Side-chain swaps in a minibinder against YbeY

The target was endoribonuclease YbeY from Pseudomonadota.

Target sequence: MITIDVVTKSKKWQGKEKLVERLTKKLIPLVKIKAQEFSISLVSDAQMKKINFQFRGKNKPTNVLSFPAFDPLFLGDIVIAYETLEREAEEQKKKFNDHLIHLILHSILHLLGHDHEDEKMAQKMEKLEIKILRQLGIENPYNEKA

Starting minibinder: QPGRYTLYFSQKNPDRPGNLPVHVKDGDRSATDFIQAEPIDADRVRVTAPFEGRELVWDIDLAARTARQVQ

Co-folded model of the target and the binder:
């Protein structure tokens, strides 16, 4: 059984910690994770901007950041920004929860060593995301809308 | 109490000018912080991580991938 440590760093996530836990637990049986634990830090855009600048040199928020750990029992840390998540869901006409679970899945795959530095890897990762989300009844997040 | 807490830290940080994401755990309670680490020498850094109103101090050997609590 894997432990999911959800850490709230911003009031903007008030009342949503259990939602994050529940959505993440739905992903666990669909993704092969050998570690015993990982964390999700729930932050604001302001907090994310600071983290993104410190670790990536980019002075702007982003939707998620993933930090793999040095320990085989701890997968790593995921950081999710509330305002960016909410804005993206609105702009892409997605349900908040559908976009949230996609970002969590995307981050977990990064912690597991997937990446999208070249086009073949990106397509493989996207296909895996689509396959897993479909099992949860979630529409392909990479669909171009007519 | 030294030795009670577990510290996890990042495997990779491509823009790590002294910064280190850390996760502190005491049983079921945890915290994740994004800390500017203080250099000790070429391979080691010191991190002061807040946890439940306390400041925990760790020496991290980045080459050996080990951490030792010192406060």
């Amino acid at each position: 059984m894997i432990t999911i440590d959800v850490v709230t760093k911003s009031k903007k996530w008030q009342g949503k910690e259990k939602l994050v836990e529940r959505l993440t637990k739905k992903l666990i049986p669909l993704v092969k994770i050998k570690a015993q634990e990982f964390s999700i830090s729930l932050v604001s855009d302001a907090q994310m901007k600071k983290i993104n600048f410190q670790f990536r040199g980019k002075n702007k928020p982003t939707n998620v950041l993933s930090f793999p750990a040095f320990d085989p029992l701890f997968l790593g840390d995921i950081v999710i920004a509330y305002e960016t998540l909410e804005r993206e869901a609105e702009e892409q006409k997605k349900k908040f929860n559908d976009h949230l679970i996609h970002l969590i899945l995307h981050s977990i795959l990064h912690l597991l060593g997937h990446d999208h530095e070249d086009e073949k890897m990106a397509q493989k990762m996207e296909k895996l995301e689509i396959k897993i989300l479909r099992q949860l009844g979630i529409e392909n997040p990479y669909n171009e809308k007519a | 109490q030294p030795g009670r807490y577990t510290l996890y830290f990042s495997q990779k940080n491509p823009d790590r000018p002294g910064n280190l994401p850390v996760h502190v755990k005491d049983g079921d309670r945890s915290a994740t912080d994004f800390i500017q680490a203080e250099p000790i020498d070429a391979d080691r850094v010191r991190v002061t991580a807040p946890f439940e109103g306390r400041e925990l101090v760790w020496d991290i050997d980045l080459a050996a991938r080990t951490a030792r609590q010192v406060q």

Every structure and binding outcome here was a computational prediction, and none was measured.

The first design put Q11E in the binder, which was predicted to make it a poorer binder than its parent, meaning the best design so far, here the starting sequence. Q11, in a loop, had rested against target P68 and F70 and shared a backbone hydrogen bond with P68. The variant could not be placed reliably on the target. Glutamate can make the same backbone bond, so these contacts did not explain the loss.

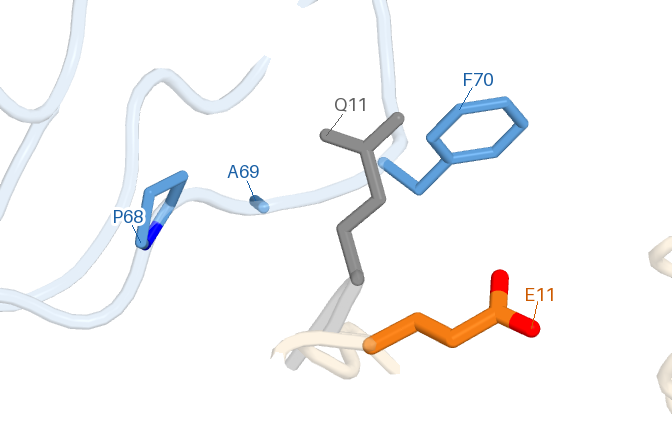
Q11E near target P68, A69 and F70, with the old side chain gray, the new one orange and target residues blue. The close-ups each come from a single predicted structure, whose polar contacts are dashed; the description keeps to bonds found in a majority of the models.

Next came Y8E with P17L, and this variant was predicted to bind less strongly than the parent. Y8, on the first strand, had lain against target D71 and F74, while loop residue P17 had no lasting contact. No dependable complex emerged. Trading an aromatic ring for a negative charge beside D71 may have hurt, but the swaps were not tested separately.

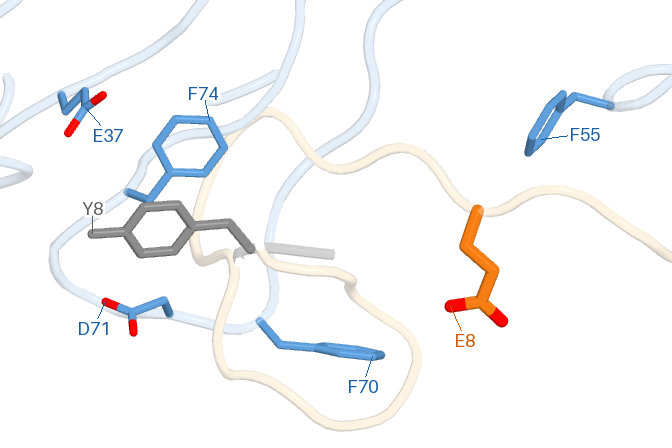
Y8E overlaid on the parent's pose, near target E37, D71 and F74.

With K12L and K25N in place, the modelled binder appeared to underperform the parent, and its docking became uncertain. Loop residue K12 had only grazed target P68 and F70, whereas K25, on the second strand, had formed a salt bridge with target E37. Losing that charge pair was a plausible cause, though K12L may have contributed.

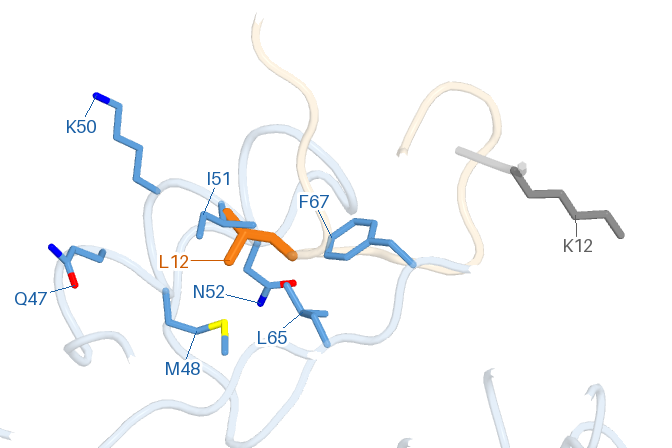
K12L overlaid on the parent's pose, near target I51, L65 and F67.

F9N was expected to make a poorer binder than the parent. On the first strand, F9 had both pressed against target F70 and hydrogen-bonded to it, backbone to backbone. The model found no convincing arrangement with asparagine, perhaps because a small polar group could not replace the ring.

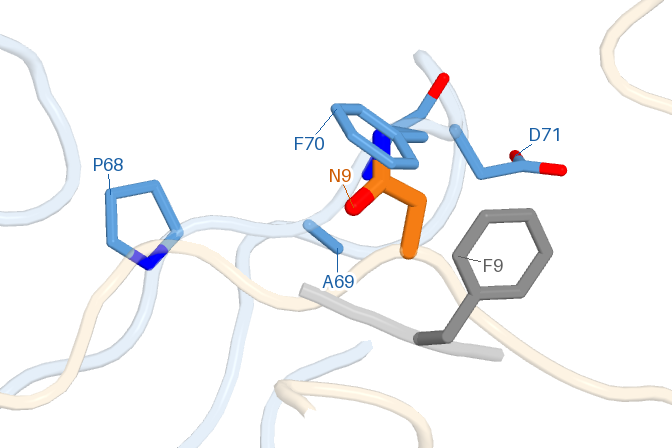
F9N overlaid on the parent's pose, near target P68, A69, F70 and D71.

The F34K variant was predicted to bind less strongly than the parent and had no clear placement. F34, on the third strand, had nestled among target I51, F55, F67 and V79. That hydrophobic patch probably offered a charged lysine nothing in return for the water it would have to shed.

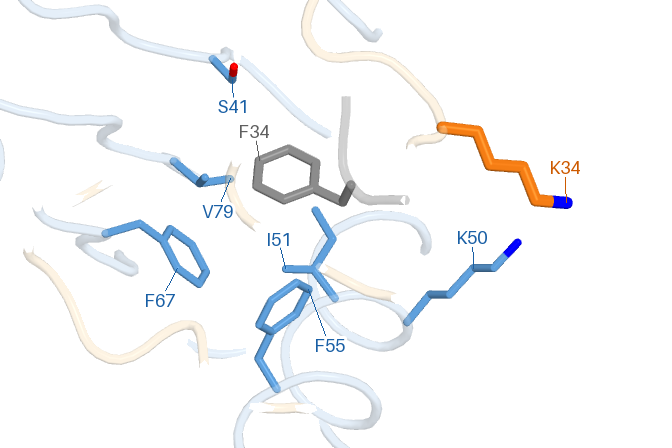
F34K overlaid on the parent's pose, near target I51, F55, F67 and V79.

With F9K, the binder was computed to fall short of the parent, and the model could not dock it with confidence. Both a neutral polar residue and a charged one had now fared worse here, suggesting that target F70 favored a hydrophobic neighbor.

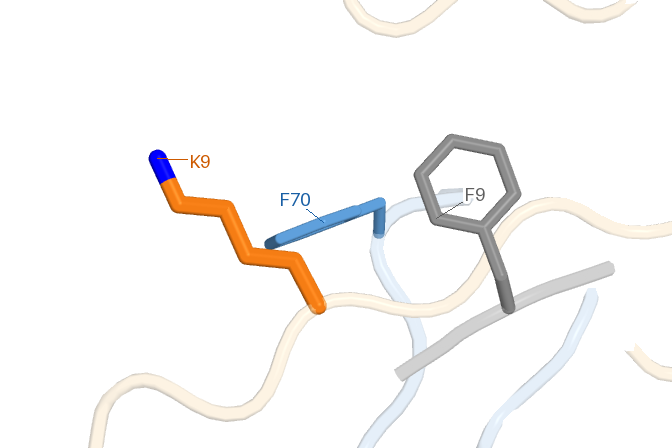
F9K overlaid on the parent's pose, beside target F70.

N19F together with K25N was predicted to give a poorer binder than the parent. N19, on the second strand, had touched target Q54 and F55 and hydrogen-bonded to the Q54 backbone. A phenylalanine side chain cannot make that bond, and N25 could not keep the salt bridge to target E37. Either loss might explain why no trustworthy complex was found.

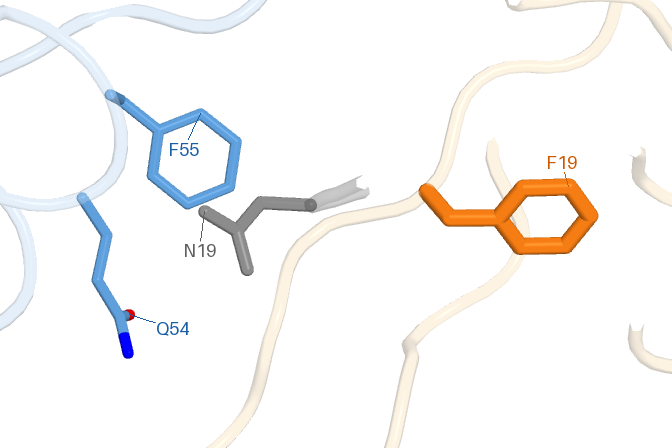
N19F overlaid on the parent's pose, near target Q54 and F55.

The Q36E variant was computed to bind far more strongly than the parent. Q36, on the third strand, had made no persistent contact, and E36 merely brushed target Q54. Elsewhere, binder Y8 gained contact with target E37, and binder H23 with target S39. The binder may have settled differently, but these contacts hardly explained so large a gain. This design became the parent.

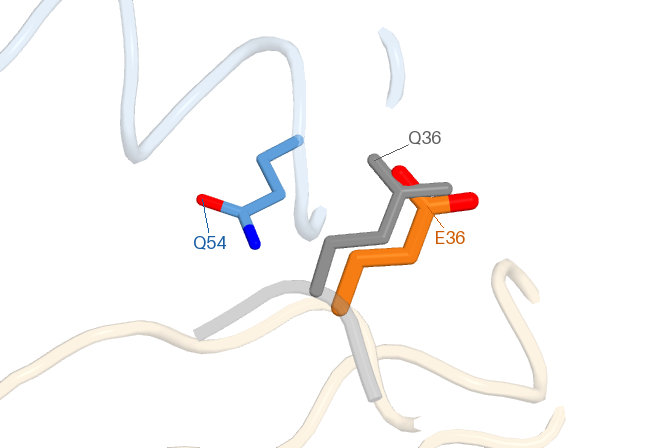
Q36E beside target Q54.

With Q11E added to this new parent, the modelled binder appeared to underperform it badly. Q11 had again been lying against target P68 and F70, and again the glutamate version could not be placed reliably. The contacts offered no clear reason.

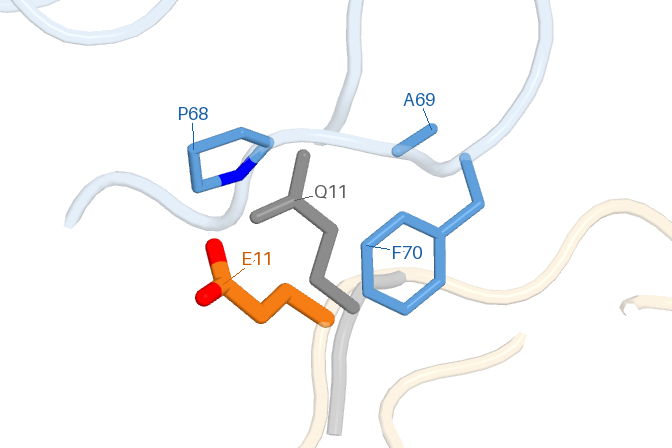
Q11E near target P68, A69 and F70.

Y8R was expected to make a poorer binder than the parent. Tyrosine had rested against target E37, D71 and F74. Arginine kept the F74 contact and formed salt bridges with both acids, while binder S10 gained hydrogen bonds to target D77 and the F67 backbone. Notice that extra polar bonds did not guarantee improvement. They compete with water, and the ring may simply have fitted this surface better.

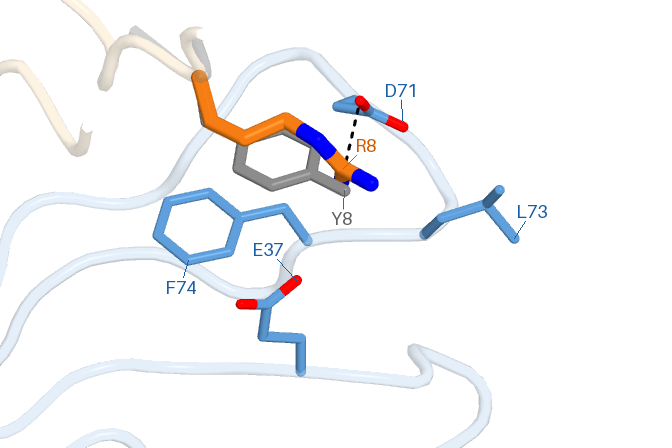
Y8R near target E37, D71, L73 and F74.

The P21D variant was predicted to bind far less strongly than the parent, with no settled position on the target. P21, on the second strand, had sat against target F55 and F67. Burying a carboxylate against those aromatic rings was probably costly.

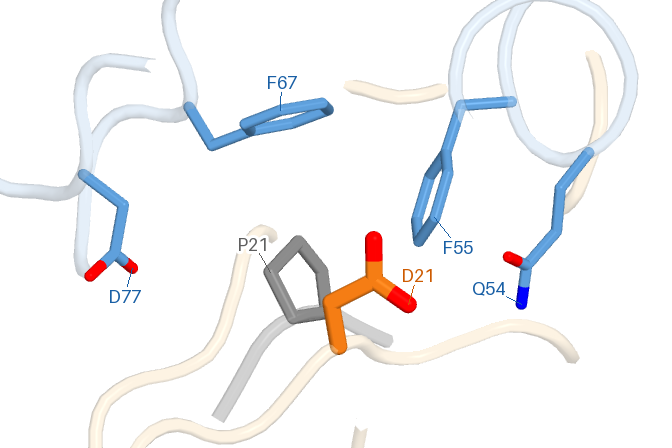
P21D overlaid on the parent's pose, near target F55, F67 and D77.

With K25Y in place, the modelled binder appeared to fall far below the parent, and its docking was unresolved. In this parent, K25 had formed salt bridges with both target D5 and E37. Tyrosine brought bulk without charge, so this acidic spot probably favored a positive partner, consistent with both designs containing K25N.

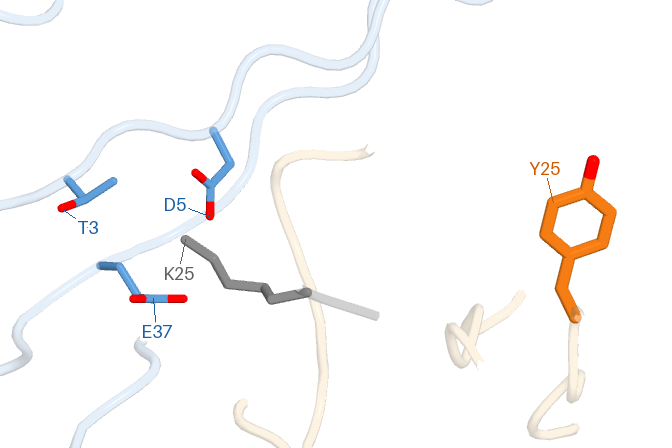
K25Y overlaid on the parent's pose, near target T3, D5 and E37.

T32H was expected to give a much poorer binder than the parent. T32, on the third strand, had tucked against target D77 while its backbone hydrogen-bonded to target K9. Histidine yielded no reliable complex, possibly because its ring was too large for the space.

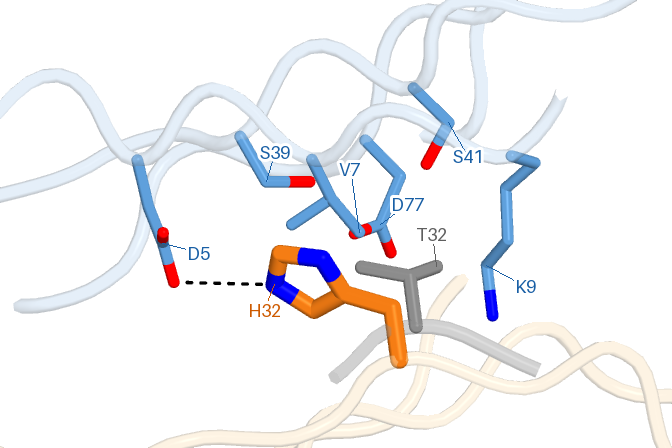
T32H near target K9, S39, S41 and D77.

The variant carrying K12P and P21A was predicted to bind more strongly than the parent. K12 had only skimmed target F70, but P12 lay against target F55 and F67. A21 kept the F67 contact and gave up F55. Binder R16 gained a hydrogen bond to the target Q54 backbone, while binder F34 lost its backbone bond to Q54. Binder Q11 also lost its bond to target P68 and its close contact with F70. Proline may have stiffened the loop while alanine kept position 21 nonpolar, but neither swap could be credited alone. Both were carried forward.

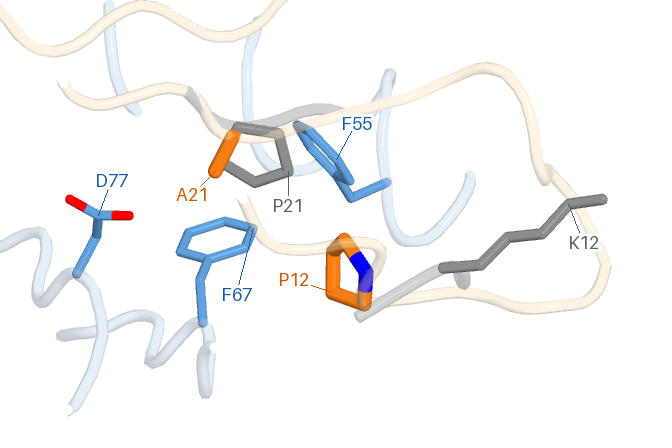
K12P and P21A near target F55, F67 and D77.

With Q11E on this background, the binder was computed to outbind the parent. Q11 had by now been only grazing target F70, whereas E11 rested against target P68 and F70 and restored the backbone bond to P68. Binder F9 regained its backbone bond and packing with F70, and binder P12 shifted from target F55 and F67 onto F70. So a swap that had lost twice was now kept, perhaps because the preceding pair of swaps had changed how the loop could sit.

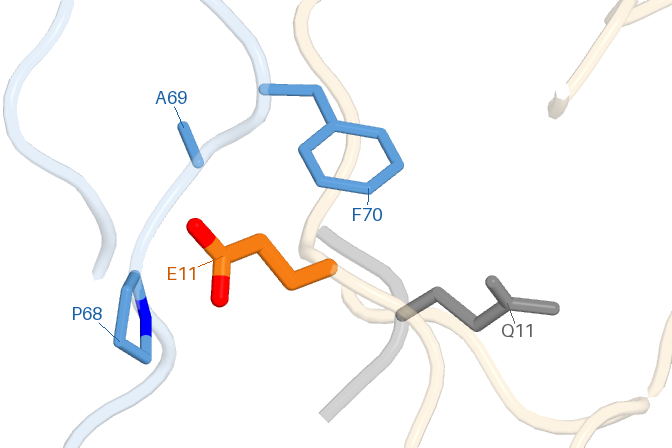
Q11E near target P68, A69 and F70.

H23N was predicted to make a poorer binder than the parent and was dropped. H23, on the second strand, had hydrogen-bonded to target D5 and touched D5, S39 and F74. Asparagine retained only F74, presumably being too small to span the site. New hydrogen bonds from binder T32 to target S39 and D77 apparently did not compensate.

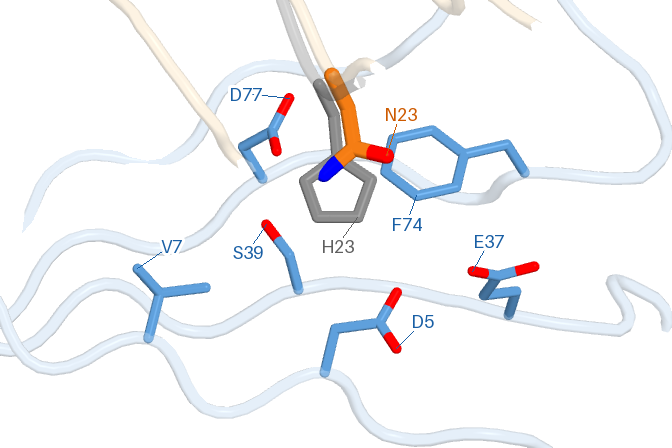
H23N near target D5, S39, F74 and D77.

The best design overall therefore carried Q11E, K12P, P21A and Q36E. It was predicted to bind far better than the starting sequence, with a confidently modelled interface.

Final minibinder: QPGRYTLYFSEPNPDRPGNLAVHVKDGDRSATDFIEAEPIDADRVRVTAPFEGRELVWDIDLAARTARQVQ

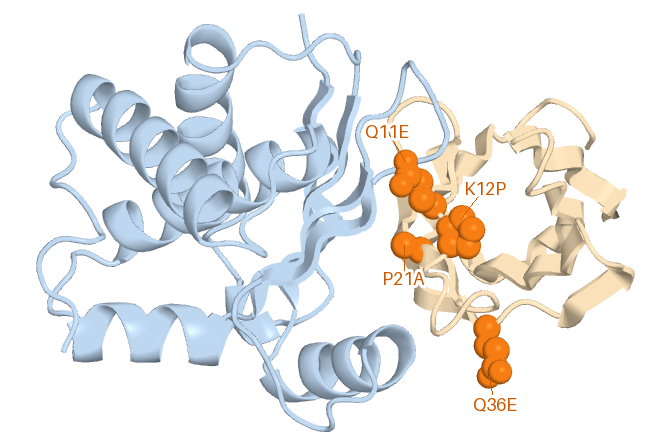
The final complex, with the target pale blue, the binder pale orange and the side chains changed from the start as orange spheres.

So what did this target want from a binder? The predictions favored aromatic side chains on its hydrophobic patches: binder F34 against target I51, F55, F67 and V79, binder F9 against target F70, and binder Y8 against target F74. Around these, they favored a positive charge at binder position 25 for target D5 and E37, histidine at 23 reaching target D5, and a compact threonine at 32. Binder N19 bonded to target Q54 and binder D33 paired with target K9, though neither was tested alone.

The predictions also favored proline at binder position 12 together with a small nonpolar residue at 21, and glutamate at 36, for reasons the contacts left open. Glutamate at 11 helped only once K12P and P21A were present. What the predictions disfavored was charge at binder positions 8, 21 or 34, polar replacements at 9, loss of the charge at 25, a smaller side chain at 23, and extra bulk at 32.